The target is a DUF1071 domain-containing protein.

Target sequence: MADDTKPKTVRSADKRAWAAISEDLHEPVPKRLIEKKKKGGATIDFVPWYRVQRILHFHTNGYWHYEVMSREVIGDRLCLTVQITIEAAEGSFTRSATGSETLDTDSYGDFQSNAESMAFRRAAARFGVGLHLYEG

Starting minibinder sequence: SIFDDAEDNALIDANAPELSSLARSGTAEAESRFLSILSRFFERVLRRVGAGSVSDDDIQEYLERLFKRIGVSDDQLFYLAYRRFRRLRR

Structure prediction before any mutation:
């Protein structure tokens, strides 16, 4: 009978060196993975959250996670803070960002999901993912 | 145009069935082989026009045309190929 509760041997090469992760995450994202949306009458470029997650997952070999650290209503906006942690060979690296959305039903019908996705994208950008879209 | 070389297109067409099969496979080995084959296509472009003549936008457009020609639409493979081509150019 196999004992599935025993930790399996994990080679140290499975977690990547921080410098390599950081360099890879800072590479610009091709336009094909970038989408456009209207916000306040302007068109903005963004990397959809699921592509951000796939990029993080690929370059960290899956050794990453995130948490929603706070949810606050300030005036008519829902504000969320997301923290992303990447586990490199050298240890853990943590960065956070906020996202917000109006509580108006016209904001795509799911303002909590929108605010969380914004916070997630911005936190990932602090690690370099799609960062070039925020420059200018 | 860096995109419209008949000999390069014939090579791409000859490899298209294998590339489509590799794209659907989903294994790391298939991914590596896929990227290796694409690298050979791009190396021919670089030899023909010079690395200094190929911008990031050119790589993007080349890959869009290539993926359409071989019938592959996988966004992650596109991302990986884009990264590989930028490194080959350097």
């Amino acid at each position: 009978m196999a004992d599935d509760t025993k930790p399996k041997t994990v080679r140290s090469a499975d977690k990547r060196a921080w410098a390599a992760i950081s360099e890879d995450l800072h590479e610009p994202v091709p336009k094909r993975l970038i989408e456009k949306k209207k916000k306040g009458g302007a068109t903005i470029d963004f990397v959809p959250w699921y592509r951000v997650q796939r990029i993080l997952h690929f370059h960290t070999n899956g050794y990453w996670h995130y948490e929603v650290m706070s949810r606050e209503v300030i005036g008519d906006r829902l504000c969320l803070t997301v923290q992303i942690t990447i586990e490199a060979a050298e240890g853990s690296f943590t960065r956070s960002a906020t996202g917000s959305e109006t509580l108006d039903t016209d904001s795509y019908g799911d303002f909590q999901s929108n605010a969380e996705s914004m916070a997630f994208r911005r936190a990932a950008a602090r690690f370099g993912v799609g960062l070039h879209l925020y420059e200018g | 145009s860096i995109f419209d070389d008949a000999e390069d297109n014939a090579l791409i067409d000859a490899n298209a069935p294998e590339l489509s099969s590799l794209a659907r496979s989903g294994t790391a080995e298939a991914e590596s082989r896929f990227l290796s084959i694409l690298s050979r296509f791009f190396e021919r472009v670089l030899r023909r026009v010079g690395a200094g003549s190929v911008s990031d936008d050119d790589i993007q457009e080349y890959l869009e045309r290539l993926f359409k020609r071989i019938g592959v639409s996988d966004d992650q493979l596109f991302y990986l190929a884009y990264r590989r081509f930028r490194r080959l150019r350097r």

All structures and binding effects here are model predictions, and experiments might show otherwise.

The first mutant changes binder tyrosine 79 to threonine, in helix 4, and is predicted to diminish binding greatly. Tyr79 lies against the target's Pro30, Leu33 and Ile55 and hydrogen-bonds to its His59. The mutant cannot be placed reliably on the target, but threonine is probably too short to span this patch. The starting design remains the parent sequence.

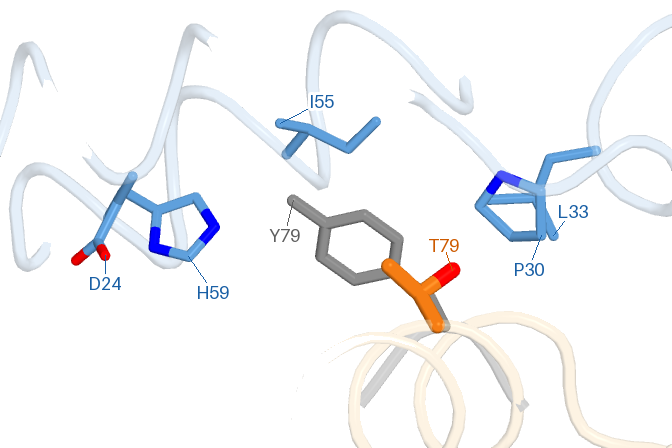
Tyrosine 79 to threonine, overlaid on the earlier pose, with the old side chain gray, the new one orange, and target Asp24, Pro30, Leu33, Ile55 and His59 blue. Throughout, dashed lines are the polar contacts of just the one model drawn; some don't hold up in repeat predictions, and the text doesn't count them.

Changing tyrosine 82 to phenylalanine and arginine 83 to histidine, both in helix 4, gives a predicted gain. Phe82 still rests on target Pro30, a contact that needs no hydroxyl. His83 stays against target Asp24 and His59 but gives up arginine's salt bridge and backbone hydrogen bond to Asp24. Elsewhere, binder Arg90 gains a salt bridge to target Glu23, and binder Gln60 loses its hydrogen bond to target Arg32. Neither mutation can be credited alone, and both enter the parent sequence.

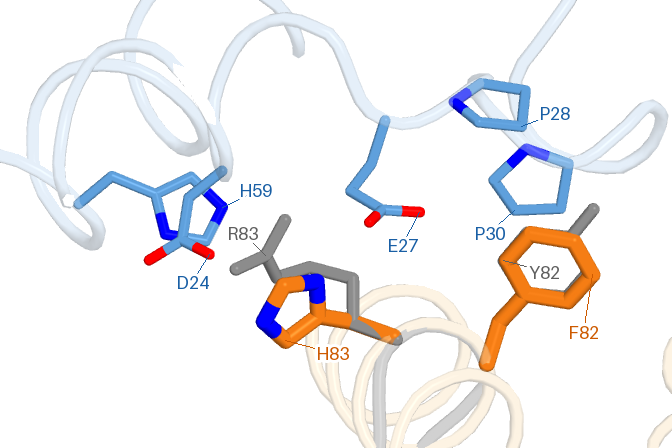
Tyrosine 82 to phenylalanine and arginine 83 to histidine near target Asp24, Pro30 and His59, with the old binder overlaid on the new pose.

Mutating aspartate 75 to proline and arginine 86 to glutamate brings a large predicted loss. In the parent sequence, Asp75 forms salt bridges with target Arg32 and Arg51, and Arg86 with target Glu27. The mutant has no dependable modelled pose. Proline removes a charge and may distort helix 4, while glutamate would face another acid, so either could be responsible.

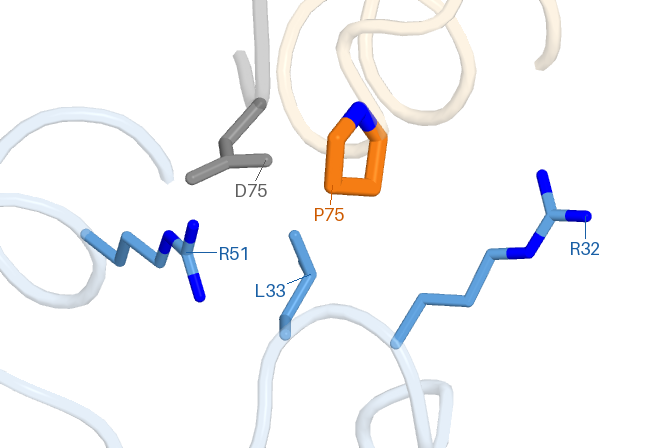
Aspartate 75 to proline beside target Arg32, Leu33 and Arg51.

A mutant with phenylalanine 78 to methionine and arginine 86 to asparagine underperforms badly in silico. The Phe78 ring lies on target Pro30 and Arg32, whereas flexible methionine finds no lasting contact. Asn86 only grazes target Glu27, without arginine's salt bridge or its contact with target Pro28. Helix 4 thus gives up two holds at once.

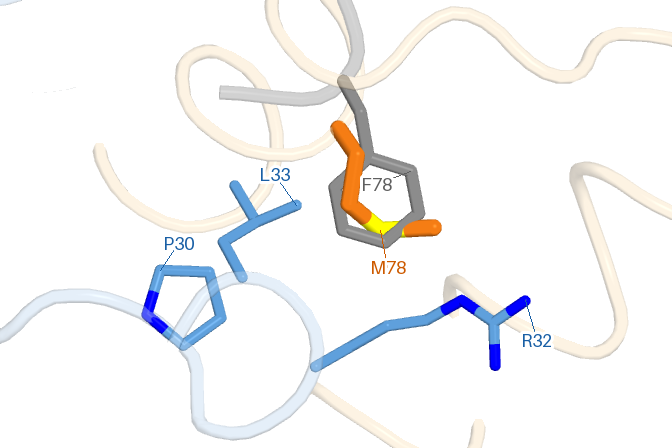
Phenylalanine 78 to methionine beside target Pro30, Arg32 and Leu33.

In helix 3, changing glutamine 60 to histidine and glutamate 64 to glutamine is predicted to diminish binding sharply. Gln60 hydrogen-bonds to the backbone of target Lys31, and Glu64 pairs with target Arg32. Neither replacement keeps a stable contact, and the binder shifts, also losing its salt bridges to target Lys31 and Arg51. Helix 3 appears to help set the binder's position.

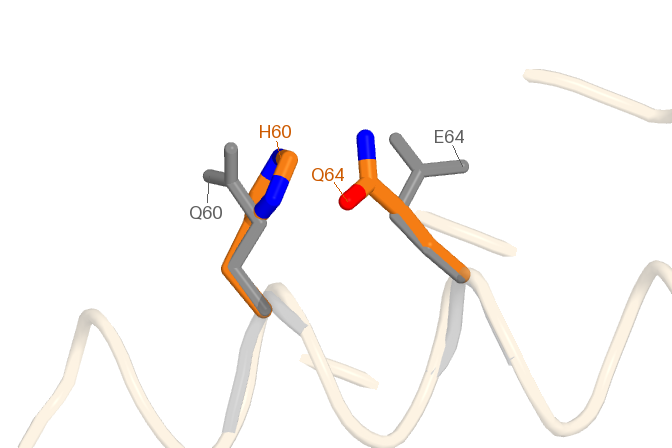
Glutamine 60 to histidine and glutamate 64 to glutamine, with the old binder overlaid on the new pose.

Aspartate 57 to glutamate, in helix 3, is paired with phenylalanine 78 to tryptophan, and the predicted loss is large. Glu57 keeps the charge but loses the salt bridge to target Lys31. Trp78 touches target Arg32 but no longer Pro30, and the binder moves, parting its Gln60 from target Lys31. Both replacements are bigger, which suggests that fit matters here as well as chemical class.

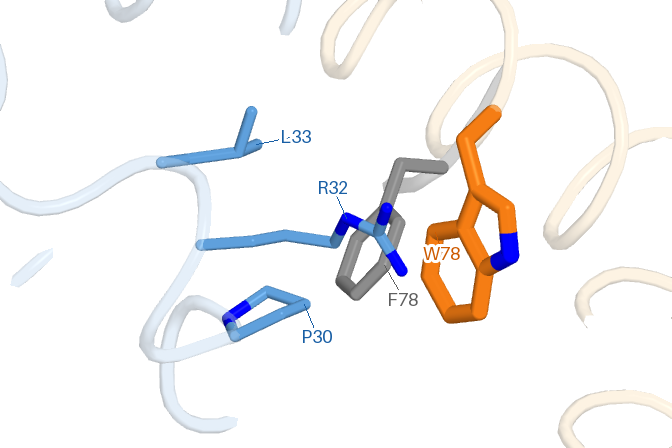
Phenylalanine 78 to tryptophan beside target Pro30, Arg32 and Leu33.

The single mutation of tyrosine 79 to histidine underperforms by a wide margin in silico. His79 still meets target Leu33, Ile55 and His59, but loses the Pro30 contact and the hydrogen bond to His59. Binder Gln76 also leaves target Arg54. Together with the threonine mutant, this suggests that the site needs tyrosine's full reach, with a ring to cover the nonpolar patch and a hydroxyl at its tip.

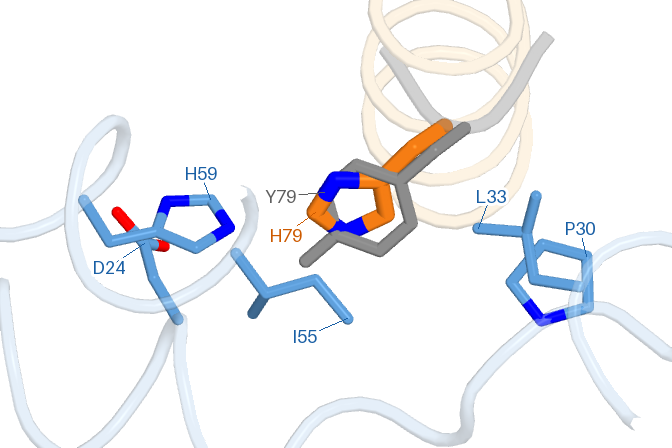
Tyrosine 79 to histidine among target Pro30, Leu33, Ile55 and His59.

Mutating glutamate 64 to histidine and histidine 83 to aspartate produces a steep predicted loss. His64 merely brushes target Arg32, where glutamate makes a salt bridge. Asp83 abandons target Asp24 and His59 for Phe58, plausibly because the target's acidic Asp24 and Glu27 repel it. Both mutations worsen the charge match, and their shares cannot be separated.

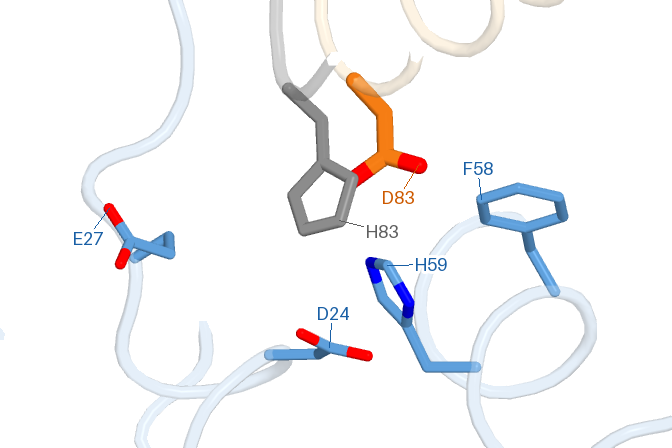
Histidine 83 to aspartate near target Asp24, Glu27, Phe58 and His59.

Changing glutamine 76 to arginine and histidine 83 to arginine, both in helix 4, is predicted to diminish binding severely. Residue 76 moves from target Arg54 to Phe58, perhaps to avoid a like charge. Arg83 regains a salt bridge with target Asp24 but loses contact with His59. Binder Gln60 and Glu64 even add contacts with target Arg32, so the interface only partly explains the size of the loss.

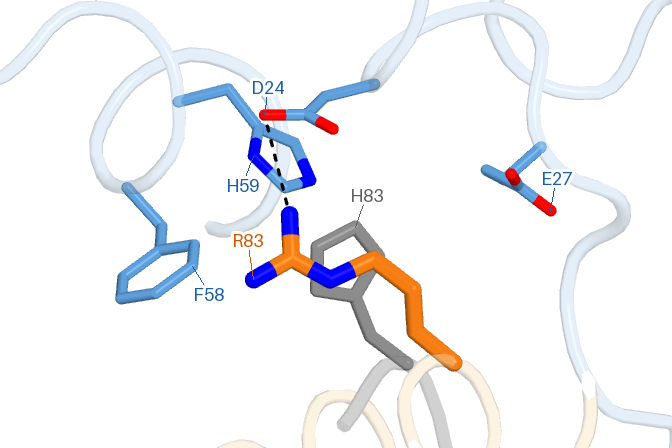
Histidine 83 to arginine near target Asp24, Glu27, Phe58 and His59.

On its own, glutamine 60 to asparagine is predicted to boost binding. The shorter amide hydrogen-bonds to the backbone of both target Lys31 and Arg32, where the parent's glutamine bonds only to Lys31. The binder shifts, bringing its Phe78 onto target Leu33. Binder Glu64 now rests against target Arg32 without a salt bridge, and binder Ser73 loses its hydrogen bond to that residue. The new fit apparently outweighs these costs, and Asn60 joins the parent sequence.

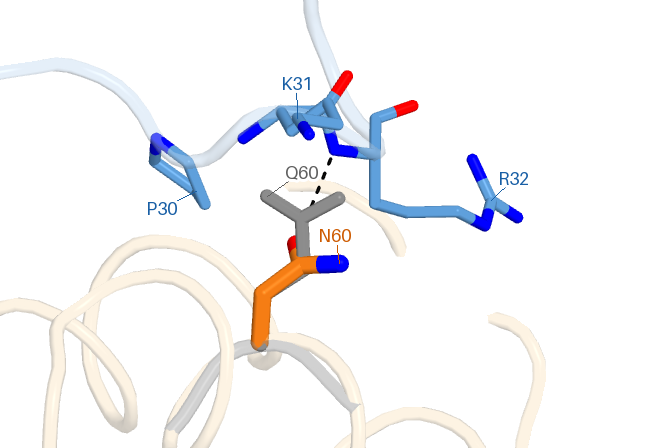
Glutamine 60 to asparagine beside target Pro30, Lys31 and Arg32, with the old binder overlaid on the new pose.

Alanine 28 to glutamate, in helix 2, leaves predicted binding about level. Alanine scarcely reaches target Lys8, while glutamate lies against target Arg11. This peripheral contact seems to add little, and the mutation is not kept.

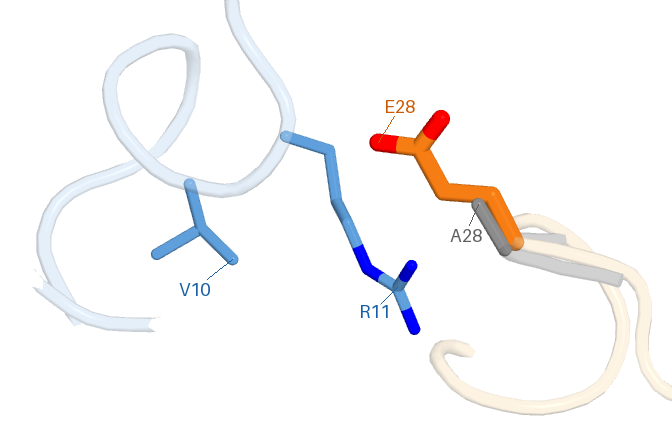
Alanine 28 to glutamate near target Val10 and Arg11, with the old binder overlaid on the new pose.

A mutant carrying glutamate 64 to glutamine and leucine 80 to glutamate roughly matches the parent sequence in silico. Gln64 still leans on target Arg32, and Glu80, in helix 4, keeps leucine's contact with target Phe58. With the Glu64 salt bridge already gone, a neutral side chain of similar shape may serve equally well. The parent sequence stays as it is.

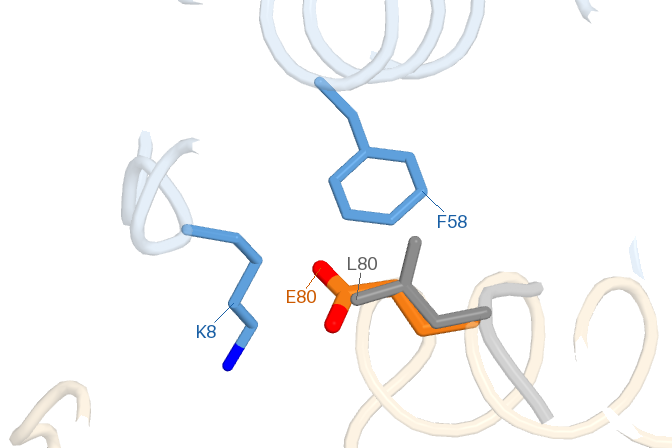
Leucine 80 to glutamate near target Lys8 and Phe58.

Glutamate 64 to proline, combined with arginine 87 to alanine, gives a predicted loss. Pro64 makes only glancing contact with target Arg32 and may disturb helix 3, where Asn60 loses its hydrogen bond to that residue. In helix 4, Ala87 cannot replace arginine's salt bridge to target Asp24, and binder His83 loses a hydrogen bond to the same acid. Either mutation could account for the decline.

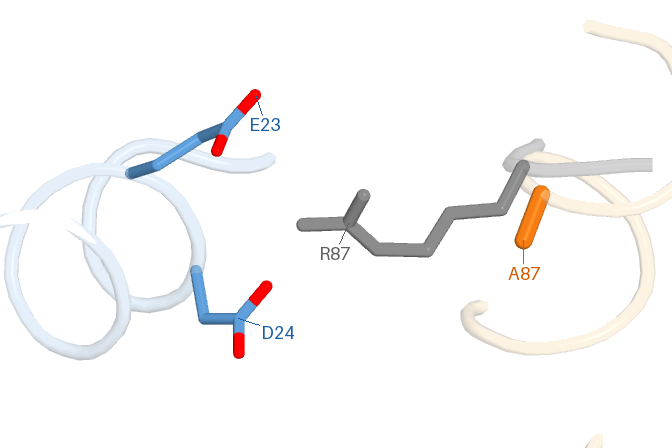
Arginine 87 to alanine near target Glu23 and Asp24.

Changing binder arginine 24 to lysine, in helix 1, makes no appreciable difference to predicted binding. Neither side chain holds a contact with the target, and the charge is conserved. A salt bridge appears between binder Asp74 and target Lys6 without evident benefit, and the mutation is not carried forward.

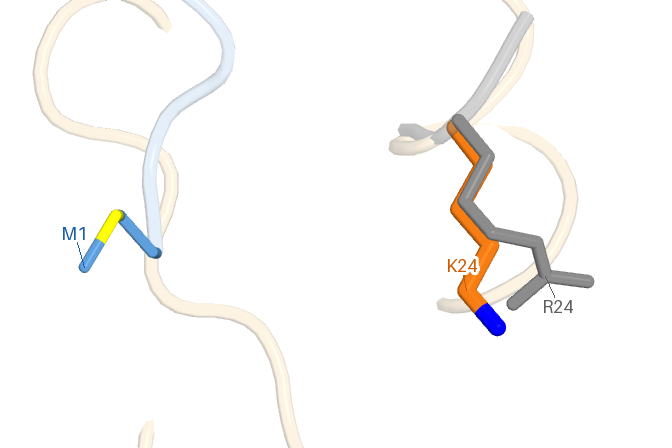
Binder arginine 24 to lysine, shown with target Met1.

With leucine 19 to phenylalanine and histidine 83 to arginine, the binder underperforms in silico. Residue 19, in helix 1, has no stable target contact in either form. Arg83 keeps histidine's contacts with target Asp24, Glu27 and His59 and adds a salt bridge to Asp24, while binder Phe78 slips off target Leu33. These contacts give no clear explanation, and the bulkier Phe19 might instead disturb the binder's own packing.

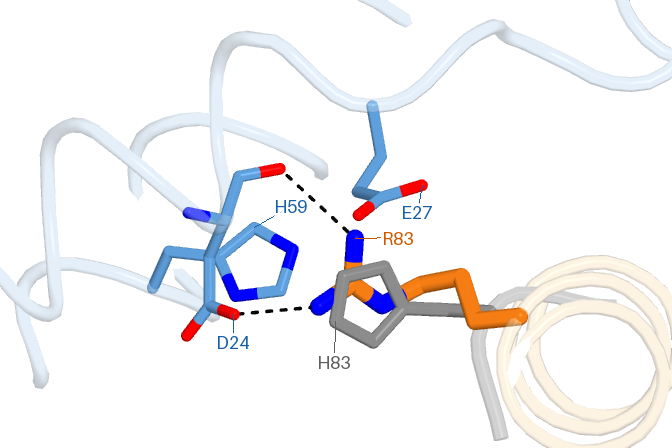
Histidine 83 to arginine beside target Asp24, Glu27 and His59.

Mutating leucine 35 to isoleucine, in helix 2, and phenylalanine 78 to threonine leads to a large predicted loss. Residue 35 does not engage the target before or after. Thr78 still touches target Pro30, Arg32 and Leu33, though presumably over less area than a ring. The binder also loses hydrogen bonds from Asn60 to target Arg32 and from His83 to target Asp24. Threonine is the likelier cause, but it is not tested alone.

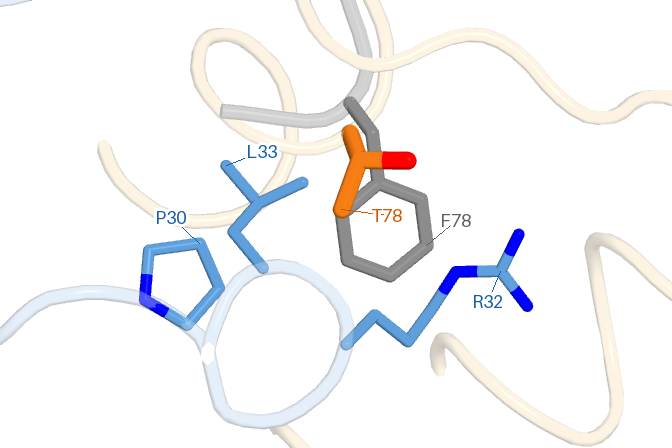
Phenylalanine 78 to threonine beside target Pro30, Arg32 and Leu33.

The best design combines glutamine 60 to asparagine, tyrosine 82 to phenylalanine and arginine 83 to histidine. It far outperforms the starting sequence in silico, and its interface is predicted with confidence.

Final sequence: SIFDDAEDNALIDANAPELSSLARSGTAEAESRFLSILSRFFERVLRRVGAGSVSDDDINEYLERLFKRIGVSDDQLFYLAFHRFRRLRR

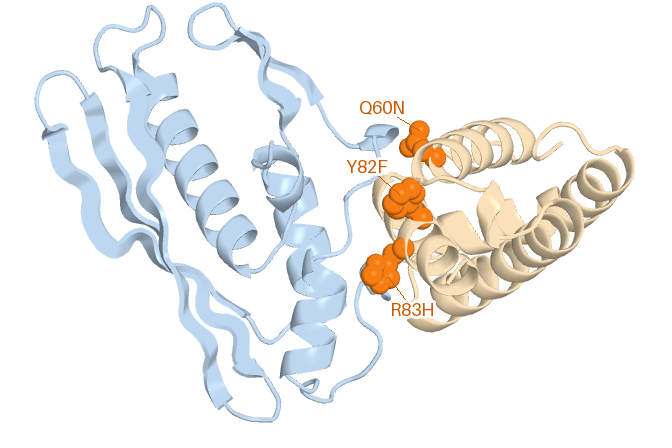
The final complex, with the target pale blue, the binder pale orange and the side chains that differ from the start as orange spheres.

The predictions favor a binder whose helix 4 lays aromatic rings over the target's Pro30, Leu33 and Ile55. Tyrosine at binder position 79, reaching target His59, has the most direct support. Phenylalanine is favored at 78, although every alternative there comes with a second mutation. Phe82 and His83 are favored as a pair, and in helix 3 the short amide of Asn60 suits the backbone of target Lys31 and Arg32.

Around this core, the models favor complementary charges: binder Asp75 facing target Arg32 and Arg51, and binder Arg86, Arg87 and Arg90 facing target Glu27, Asp24 and Glu23. Binder positions 24, 28 and 80 tolerate the mutations tried, as 64 tolerates glutamine in a design with Asn60. The predictions argue against smaller side chains at 79 and, on the evidence of double mutants, against resizing Phe78, placing proline in the contacting helices, or setting like charges opposite each other.